Biochemist: A tryptophan on a helix, with arginines nearby, marks this site on Lysozyme M1 from Amycolatopsis. The target sequence is: MVLFGLDIAHHQGGNPNLHQARAEGVEFVICKATEGSGFVDPRFDENIARAHKAGLLVGAYHYQRAGISAAAQVDNVRRTVPAGMPVIPDVEGNSGNVALTREIVDRLRAAGYPVPLLYLPRWYWLQIGKPKLAGLPPLWSSRYPDNAQGTIAEEYADVPAHYWDGFGGLGVALLQFSSSGRVAGYAPLDLNAFRGTRQEFAALLGGQSTPTDTDPMEDTNMELTEGEYQSRTAVVPKWAKEFTISRGFMGFQLHHVKWFGPSPETGTADVGTPQGELWIDPARPLVLKVPDGAVTAEVLYTLEGDQHGAVAAFR

The starting minibinder, 63 residues long, is: GILKLKIKNIEALEELTKIVAKVNIEEENFKDMEEDELIQMLKFYIKEELGIESKNVEVEVED

Here is the predicted structure of the unmutated complex.
């Protein structure tokens, strides 16, 4: 249910051994590519090659710098990152504001890069005045229960459930829960969690997975658990015509269903209202048509009561 | 509780002052920041702005 991964840059000096990291439960790695308009991580090419060789899912990140135009920063990415690879803006200290972020995201997408996630820790969102985040990608947030060094399992065990709560109107799809992880005998490492399968994460990253031939008789149910602004990702089966969201016991708030395709253009599907907000209850389940070309769906919701979960499923 | 910073030497204190001068932070923006988030922010700026290991600056909460 939880998929674990790393993010790395030249600071790790060619560490950790990624084949061993995979043996220890790492399934993906996000590698620093660029920063601002002029910095290229000297190990980026090596790191993506090592990740591919180890059979890991791979993405790139760009550290956004205040005071440098979006055009110049995206030009740096274009010179560095292979076309079509997912690129995640890293927005934290010295990154500036989300207006710059929106322009970078738009330019990255126009240049043909999927932008499936936005790295933005809640502390920085608070520092810059709690801006509204609607229209930006799902969040890759970071929060650490402590700073003690430990294995993946040790570091994840104490993560409070509310670290997964969304903010700014977006959900946390990926959580960096430690900056002190030990993997493959190397420490410290940034550790990340995704609440879903490898196939679901590959689809989120912009269609790195192959389309699934999942047997229609197989269970595609995704249980939606309690929490505020919770993000869950589902892979769209080839046979799927409809996506259903229901709760048989009581109601809950659906904030959006967002569809991702293999094309650089991604879209947010309306959830049946002009506002994109919908109350789901036993009398009013939601049935959406699956858009042509959709590979992934993100469900963002707020749900109370842990006795009976809500379910999202394809049919 | 009370947030305490332990400054282990005068060099670390001078570098911390540079962080404060560089960060344009309004008091209202910090009121909703939880302890773990404040520690995370300070460790980030110490590392990024000063290029030093955070072992020279400790952050504690006291009741």
């Amino acid at each position: 249910m939880v998929l674990f991964g790393l993010d790395i840059a030249h600071h790790q000096g060619g560490n950790p051994n990624l084949h061993q990291a995979r043996a220890e439960g790492v399934e993906f790695v996000i590698c620093k590519a660029t920063e601002g308009s002029g910095f290229v991580d000297p190990r980026f090419d090596e790191n993506i090659a090592r990740a591919h060789k180890a059979g890991l899912l791979v993405g790139a990140y760009h550290y956004q710098r205040a005071g440098i135009s979006a055009a110049a920063q995206v030009d740096n990415v274009r010179r560095t990152v292979p076309a079509g690879m997912p690129v995640i803006p890293d927005v934290e200290g010295n990154s500036g504001n989300v207006a710059l972020t929106r322009e970078i995201v738009d330019r990255l997408r126009a240049a043909g890069y999927p932008v499936p996630l936005l790295y933005l820790p809640r502390w920085y969102w608070l520092q810059i005045g709690k801006p509204k985040l609607a229209g930006l990608p799902p969040l890759w947030s970071s929060r650490y229960p402590d700073n003690a060094q430990g294995t993946i399992a040790e570091e994840y065990a104490d993560v409070p459930a509310h670290y997964w709560d969304g903010f700014g109107g977006l959900g946390v799809a990926l959580l960096q829960f430690s900056s002190s992880g030990r993997v493959a005998g190397y420490a410290p490492l940034d550790l990340n969690a995704f609440r879903g399968t490898r196939q679901e994460f590959a689809a989120l990253l912009g269609g790195q997975s192959t389309p699934t031939d999942t047997d229609p008789m197989e269970d595609t149910n995704m249980e939606l658990t309690e929490g505020e602004y919770q993000s869950r990702t589902a892979v769209v089966p080839k046979w799927a015509k409809e996506f259903t969201i229901s709760r048989g016991f009581m109601g809950f708030q659906l904030h959006h269903v967002k569809w991702f395709g293999p094309s650089p253009e991604t879209g947010t599907a309306d959830v049946g209202t002009p506002q994109g907000e919908l109350w789901i209850d036993p009398a009013r389940p939601l049935v959406l048509k699956v858009p042509d070309g959709a590979v992934t769906a993100e469900v963002l919701y707020t749900l109370e009561g842990d006795q009976h979960g809500a379910v999202a499923a394809f049919r | 509780g009370i947030l305490k910073l332990k400054i282990k030497n005068i060099e670390a204190l001078e570098e911390l002052t540079k962080i404060v001068a560089k960060v344009n932070i309004e008091e209202e923006n910090f009121k909703d920041m939880e302890e773990d988030e404040l520690i995370q922010m300070l460790k980030f700026y110490i590392k990024e702005e000063l290029g030093i290991e955070s072992k020279n600056v400790e952050v504690e909460v006291e009741d």

How do they meet?

Structural biologist: The binder's M33, Q40, M41, F44 and Y45 gather around that tryptophan, target W123. Beside them, acidic binder residues pair with target R122, R143 and K130. Every structure and outcome here is a computed prediction, untested by experiment. Each trial makes replacements in the best design so far, the incumbent.

Biochemist: Does E49D raise, lower or preserve binding?

Structural biologist: It is predicted to preserve it, so the incumbent stays. E49, on the binder's third helix, hydrogen-bonds to target N94. Aspartate is shorter but keeps both the charge and that bond.

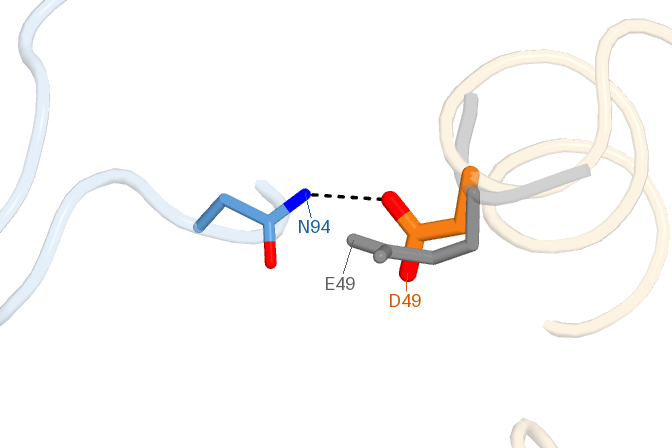
E49D beside target N94, with the old side chain gray, the new one orange and target residues blue. Only one of the repeated predictions is pictured each time, with dashes for its possible hydrogen bonds; the text counts only contacts that most of the models share.

Biochemist: Does E37K give the target a stronger partner than the incumbent?

Structural biologist: No, a far weaker one is predicted. E37, also on the third helix, lies against target R122 and R143 and forms salt bridges with them. The lysine variant cannot be placed reliably, probably because it brings positive charge to an already positive patch.

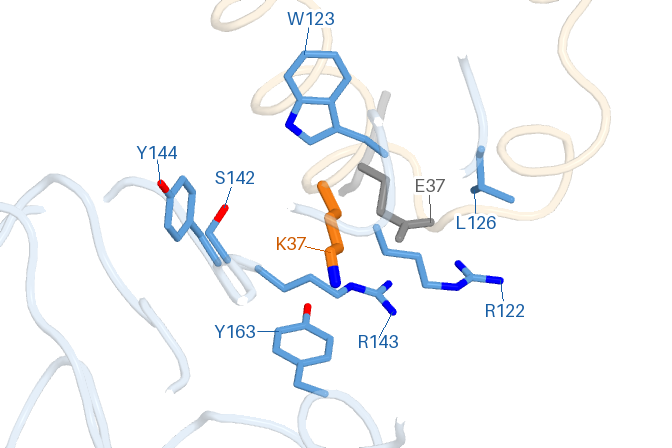
E37K laid onto the earlier design's pose, near target R122, W123 and R143.

Biochemist: Up, down or flat: how does D36E+I39S+Y45D affect binding?

Structural biologist: Sharply down, in the prediction. Binder E36 still pairs with target R143, and I39 has only a glancing contact to lose. Y45, however, rests on target G93, W123 and Q127 and hydrogen-bonds to Q127, which aspartate merely grazes. Binder Q40 also loses its bonds to target S142. I suspect the missing ring, though the replacements aren't separated.

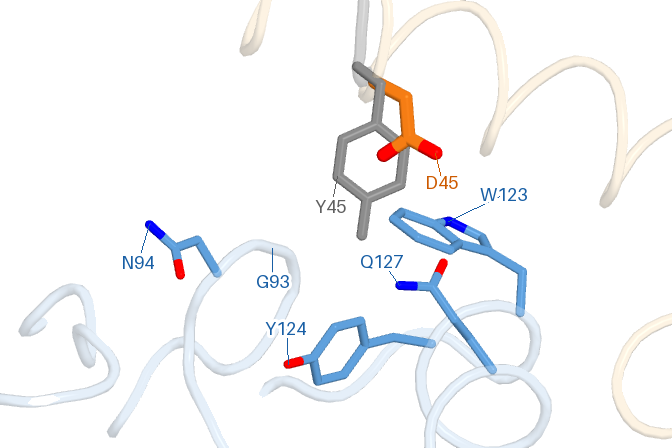
Y45D with target G93, W123 and Q127.

Biochemist: Does binding get worse or better with E37Y?

Structural biologist: Worse, the prediction says. Tyrosine lies against target R122, W123 and R143 and hydrogen-bonds to R143, but glutamate's salt bridges are gone. Since a neutral residue costs less than lysine does, I infer that this position prefers negative charge.

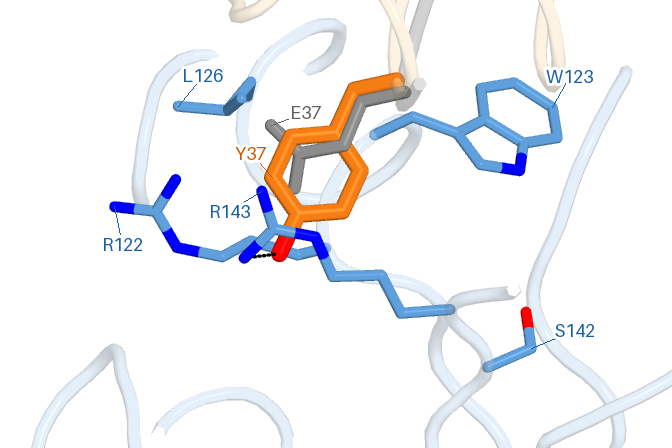
E37Y with target R122, W123 and R143.

Biochemist: Quick question: does E37N+I39S+F44T make it bind better?

Structural biologist: No, predicted binding is far worse, and no dependable arrangement emerges. The binder gives up E37's charge along with the F44 ring that covers target E92, G93 and W123. Either loss could matter, and I39S may contribute.

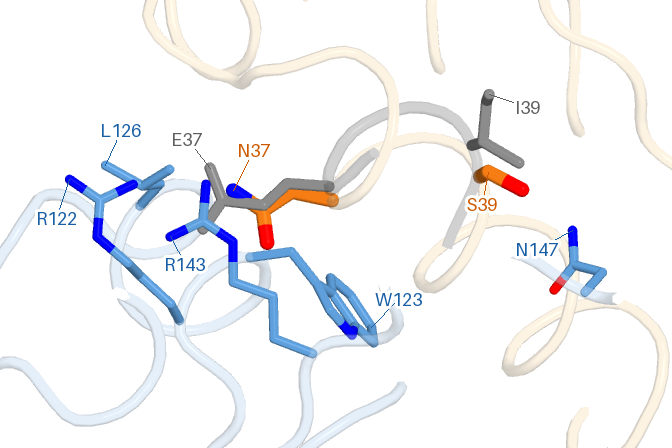
E37N+I39S with target R122, R143 and N147.

Biochemist: F44D would impair recognition of the target. True?

Structural biologist: True, as modelled. Aspartate still touches target W123, but it puts a negative charge near target E92 where there was a nonpolar ring. Binder Y45 also loses contact with target G93. Repulsion and poorer packing are both plausible causes.

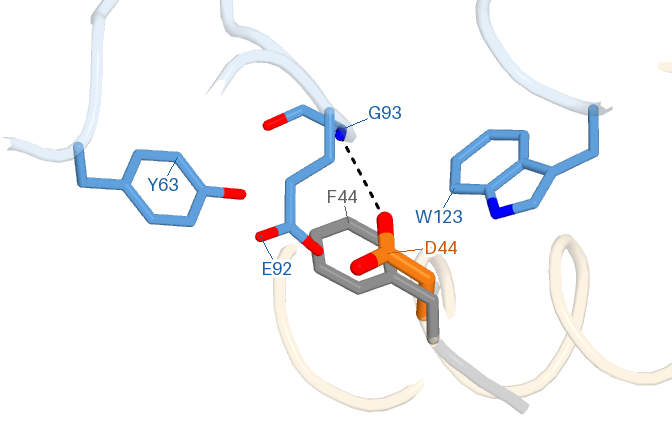
F44D with target Y63, E92, G93 and W123.

Biochemist: Does M33V raise, lower or preserve binding?

Structural biologist: It raises predicted binding, and this variant becomes the incumbent. From a binder loop, methionine reaches target W123 and L126, whereas valine touches only L126. A short, branched side chain might steady the loop, but the contacts don't explain the gain.

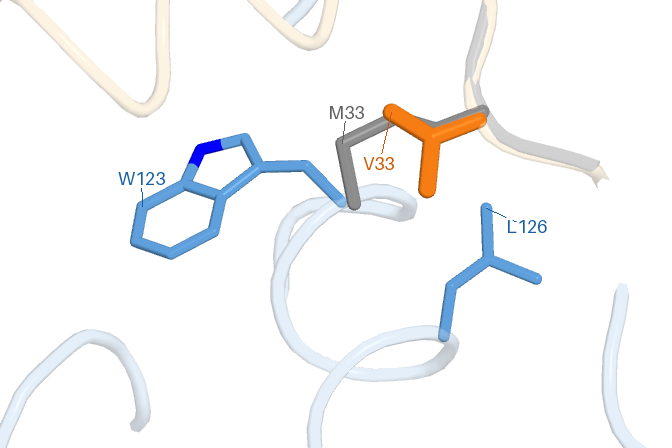
M33V with target W123 and L126.

Biochemist: Does D32E+V33M+E35H make a stronger partner than the incumbent?

Structural biologist: No, a weaker one by prediction, so V33 stays. Binder E32 keeps the salt bridge to target K130 and adds target R122, M33 regains target W123, and position 35 has no lasting contact either way. Undoing M33V may be the cost. Added contacts evidently don't guarantee a better design.

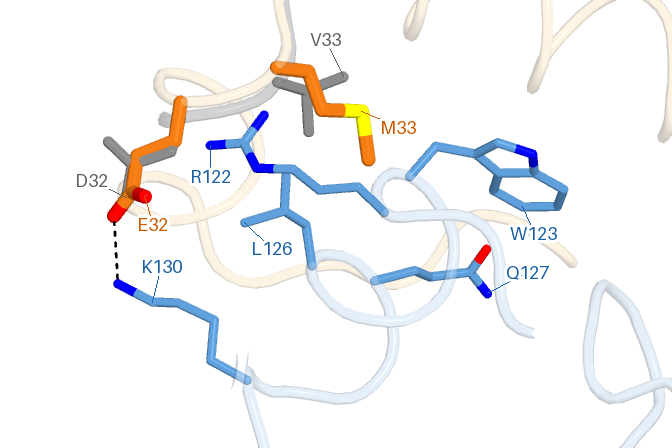
D32E+V33M with target R122, W123, L126 and K130.

Biochemist: Up, down or flat for E27V+N29G+D32E?

Structural biologist: Down, as computed. N29, in the binder's second helix, hydrogen-bonds to the backbone of target Q127. Glycine loses that bond and may loosen the helix. Binder E32 still pairs with target K130, and position 27 stays off the interface. This trial can't apportion the loss.

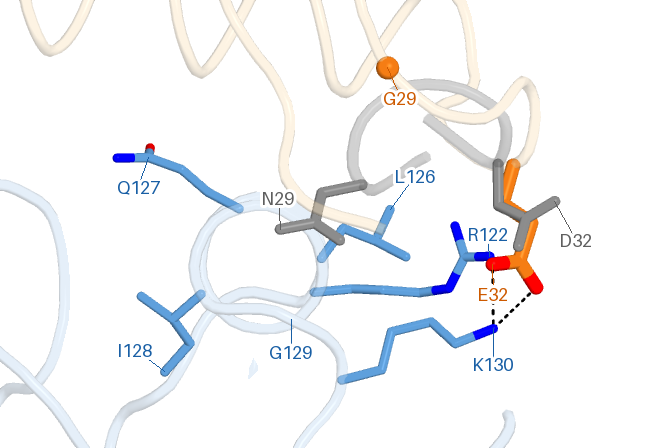
N29G+D32E with target R122, L126, Q127 and K130.

Biochemist: Is binding worse or better with E27V alone?

Structural biologist: Worse is the prediction. Neither side chain makes steady contact with the target, so there is no direct explanation at the interface. Valine suits helices less well than glutamate and may unsettle the binder's second helix. It could also account for some of the previous trial's loss.

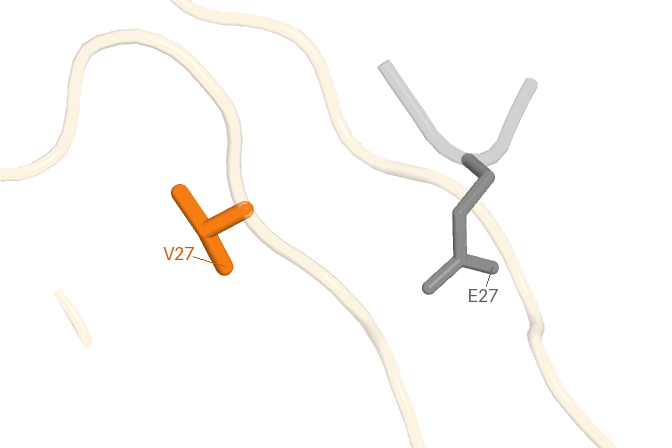
E27V, with the old binder laid onto the new pose and no target residue close enough to draw.

Biochemist: Does I7A+V33M+E60I make it bind better?

Structural biologist: Yes, predicted binding goes up, and all three replacements pass into the new incumbent. Binder M33 again touches target W123 as well as L126. Positions 7 and 60, on the binder's first and second strands, have no steady target contact before or after. Because V33M simply restores the starting residue, the advance over the start belongs to I7A+E60I as a pair, perhaps through an effect on the binder's own fold.

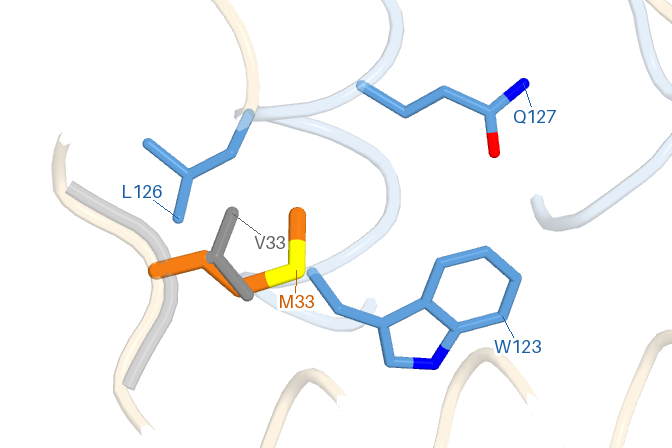
V33M with target W123, L126 and Q127.

Biochemist: I25K would impair recognition. True?

Structural biologist: True, and the predicted loss is large. I25, in a binder loop, leans on target Q127. Lysine doesn't hold that contact, and binder M41 loses Q127 too. Yet I25's contact also disappears with E49D at no apparent cost, so I suspect that isoleucine supports local hydrophobic packing, which a charge disrupts.

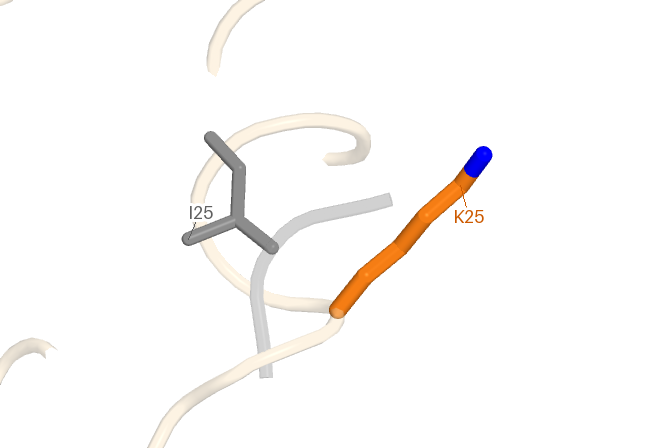
I25K, with the old binder laid onto the new pose and no target residue near enough to show.

Biochemist: Does D36G+M41P+E48N raise, lower or preserve binding?

Structural biologist: It lowers predicted binding greatly, leaving no trustworthy placement. All three sit in the binder's third helix. D36 bonds to target R143 and Y163, M41 nestles against target W123 and Q127, and E48 pairs with target R65. Besides removing those side chains, the variant introduces glycine and proline, which tend to destabilize helices. No single replacement can be blamed.

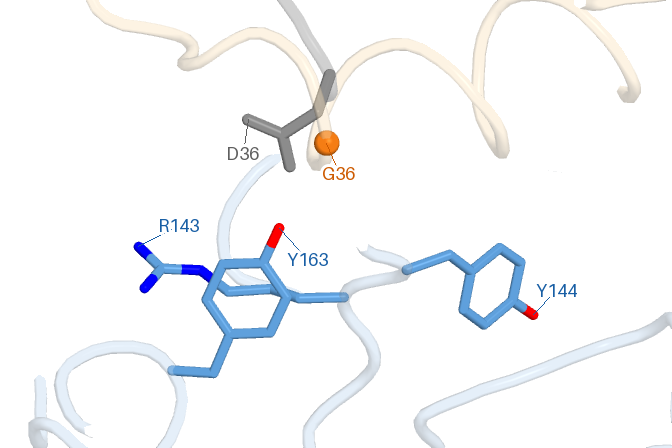
D36G with target R143, Y144 and Y163.

Biochemist: Does D32E alone give the target a stronger partner?

Structural biologist: No, an equivalent one is expected, so the incumbent keeps D32. The longer glutamate holds its salt bridge to target K130, adds another to R122 and touches L126. Meanwhile, binder N29 and Q40 lose hydrogen bonds to the backbone of target Q127 and S142, respectively. The gains and losses may cancel.

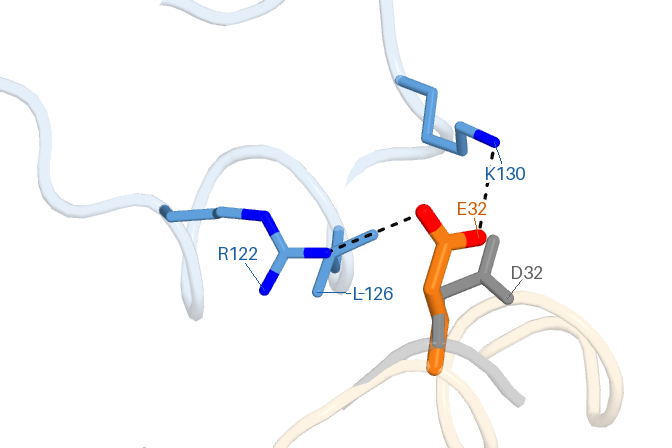
D32E with target R122, L126 and K130.

Biochemist: Up, down or flat with E27V+D32E+K43H?

Structural biologist: Down, in the model. Binder E32 retains target K130, and position 43 only brushes target N147 as either lysine or histidine. Binder N29 shifts its hydrogen bond from the backbone of target Q127 to that of L126. E27V is my suspect, since it hurts an earlier incumbent by itself, but K43H isn't isolated.

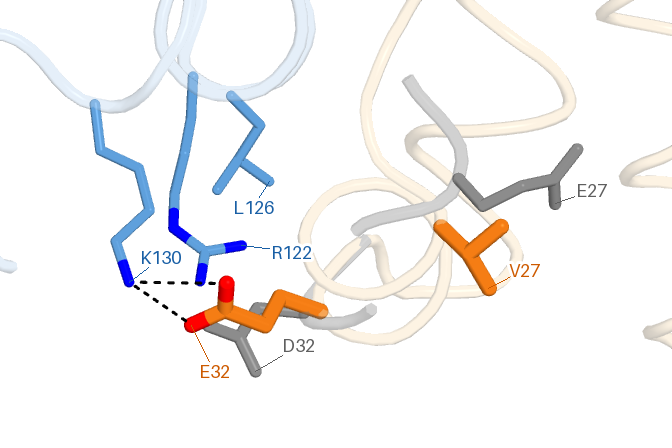
E27V+D32E with target R122, L126 and K130.

Biochemist: Does binding get worse or better with V23F+D32L+E49I?

Structural biologist: Worse, by prediction. Binder F23 settles against target Q127, while L32 touches target L126 and bonds through its backbone to R122. But the salt bridge to target K130 goes, as do position 49's faint contact with target N94 and binder D36's bond to target Y163. The new nonpolar packing may not repay those polar losses.

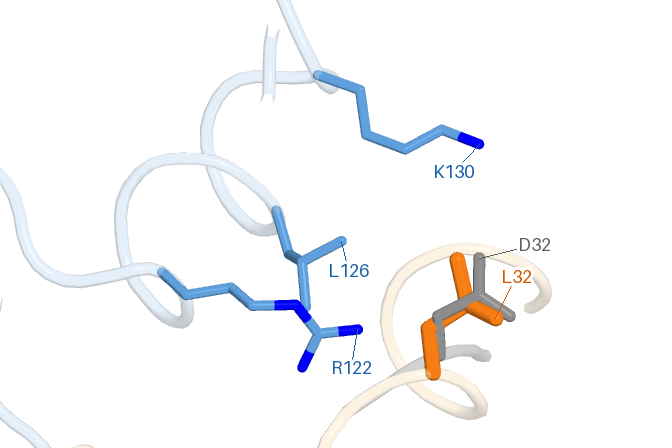
D32L with target R122, L126 and K130.

Biochemist: Which design is best overall?

Structural biologist: The one carrying I7A+E60I, with methionine back at position 33. It is predicted to be far better than the start, and its interface is modelled with confidence. Its sequence is: GILKLKAKNIEALEELTKIVAKVNIEEENFKDMEEDELIQMLKFYIKEELGIESKNVEVIVED

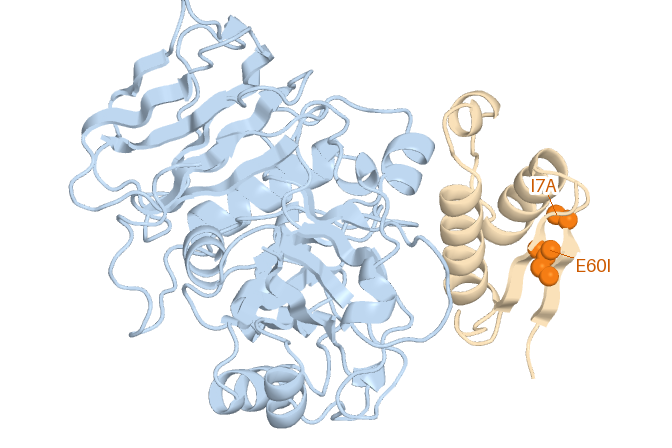
The final complex, with the target pale blue, the binder pale orange and the side chains of I7A+E60I as orange spheres.

Biochemist: So what does this target want from a binder?

Structural biologist: The predictions favor an intact helix presenting large, uncharged side chains to target W123: aromatic F44 and Y45, alongside M41 and a Q40 that hydrogen-bonds to target S142. A nonpolar residue at binder position 33, valine or methionine, covers target L126.

They also favor acids facing the target's basic patch. The evidence is clearest for binder E37 against target R122 and R143. Binder E34 and D36 join it at R143, and either aspartate or glutamate at position 32 serves target K130.

They disfavor removing or reversing the binder's charge at 37, and placing aspartate at 44, lysine at 25 or valine at 27. Combined trials also caution against aspartate at 45 and glycine or proline in the contacting helices. Positions away from the target deserve attention too, since the best predicted design differs from the start only there.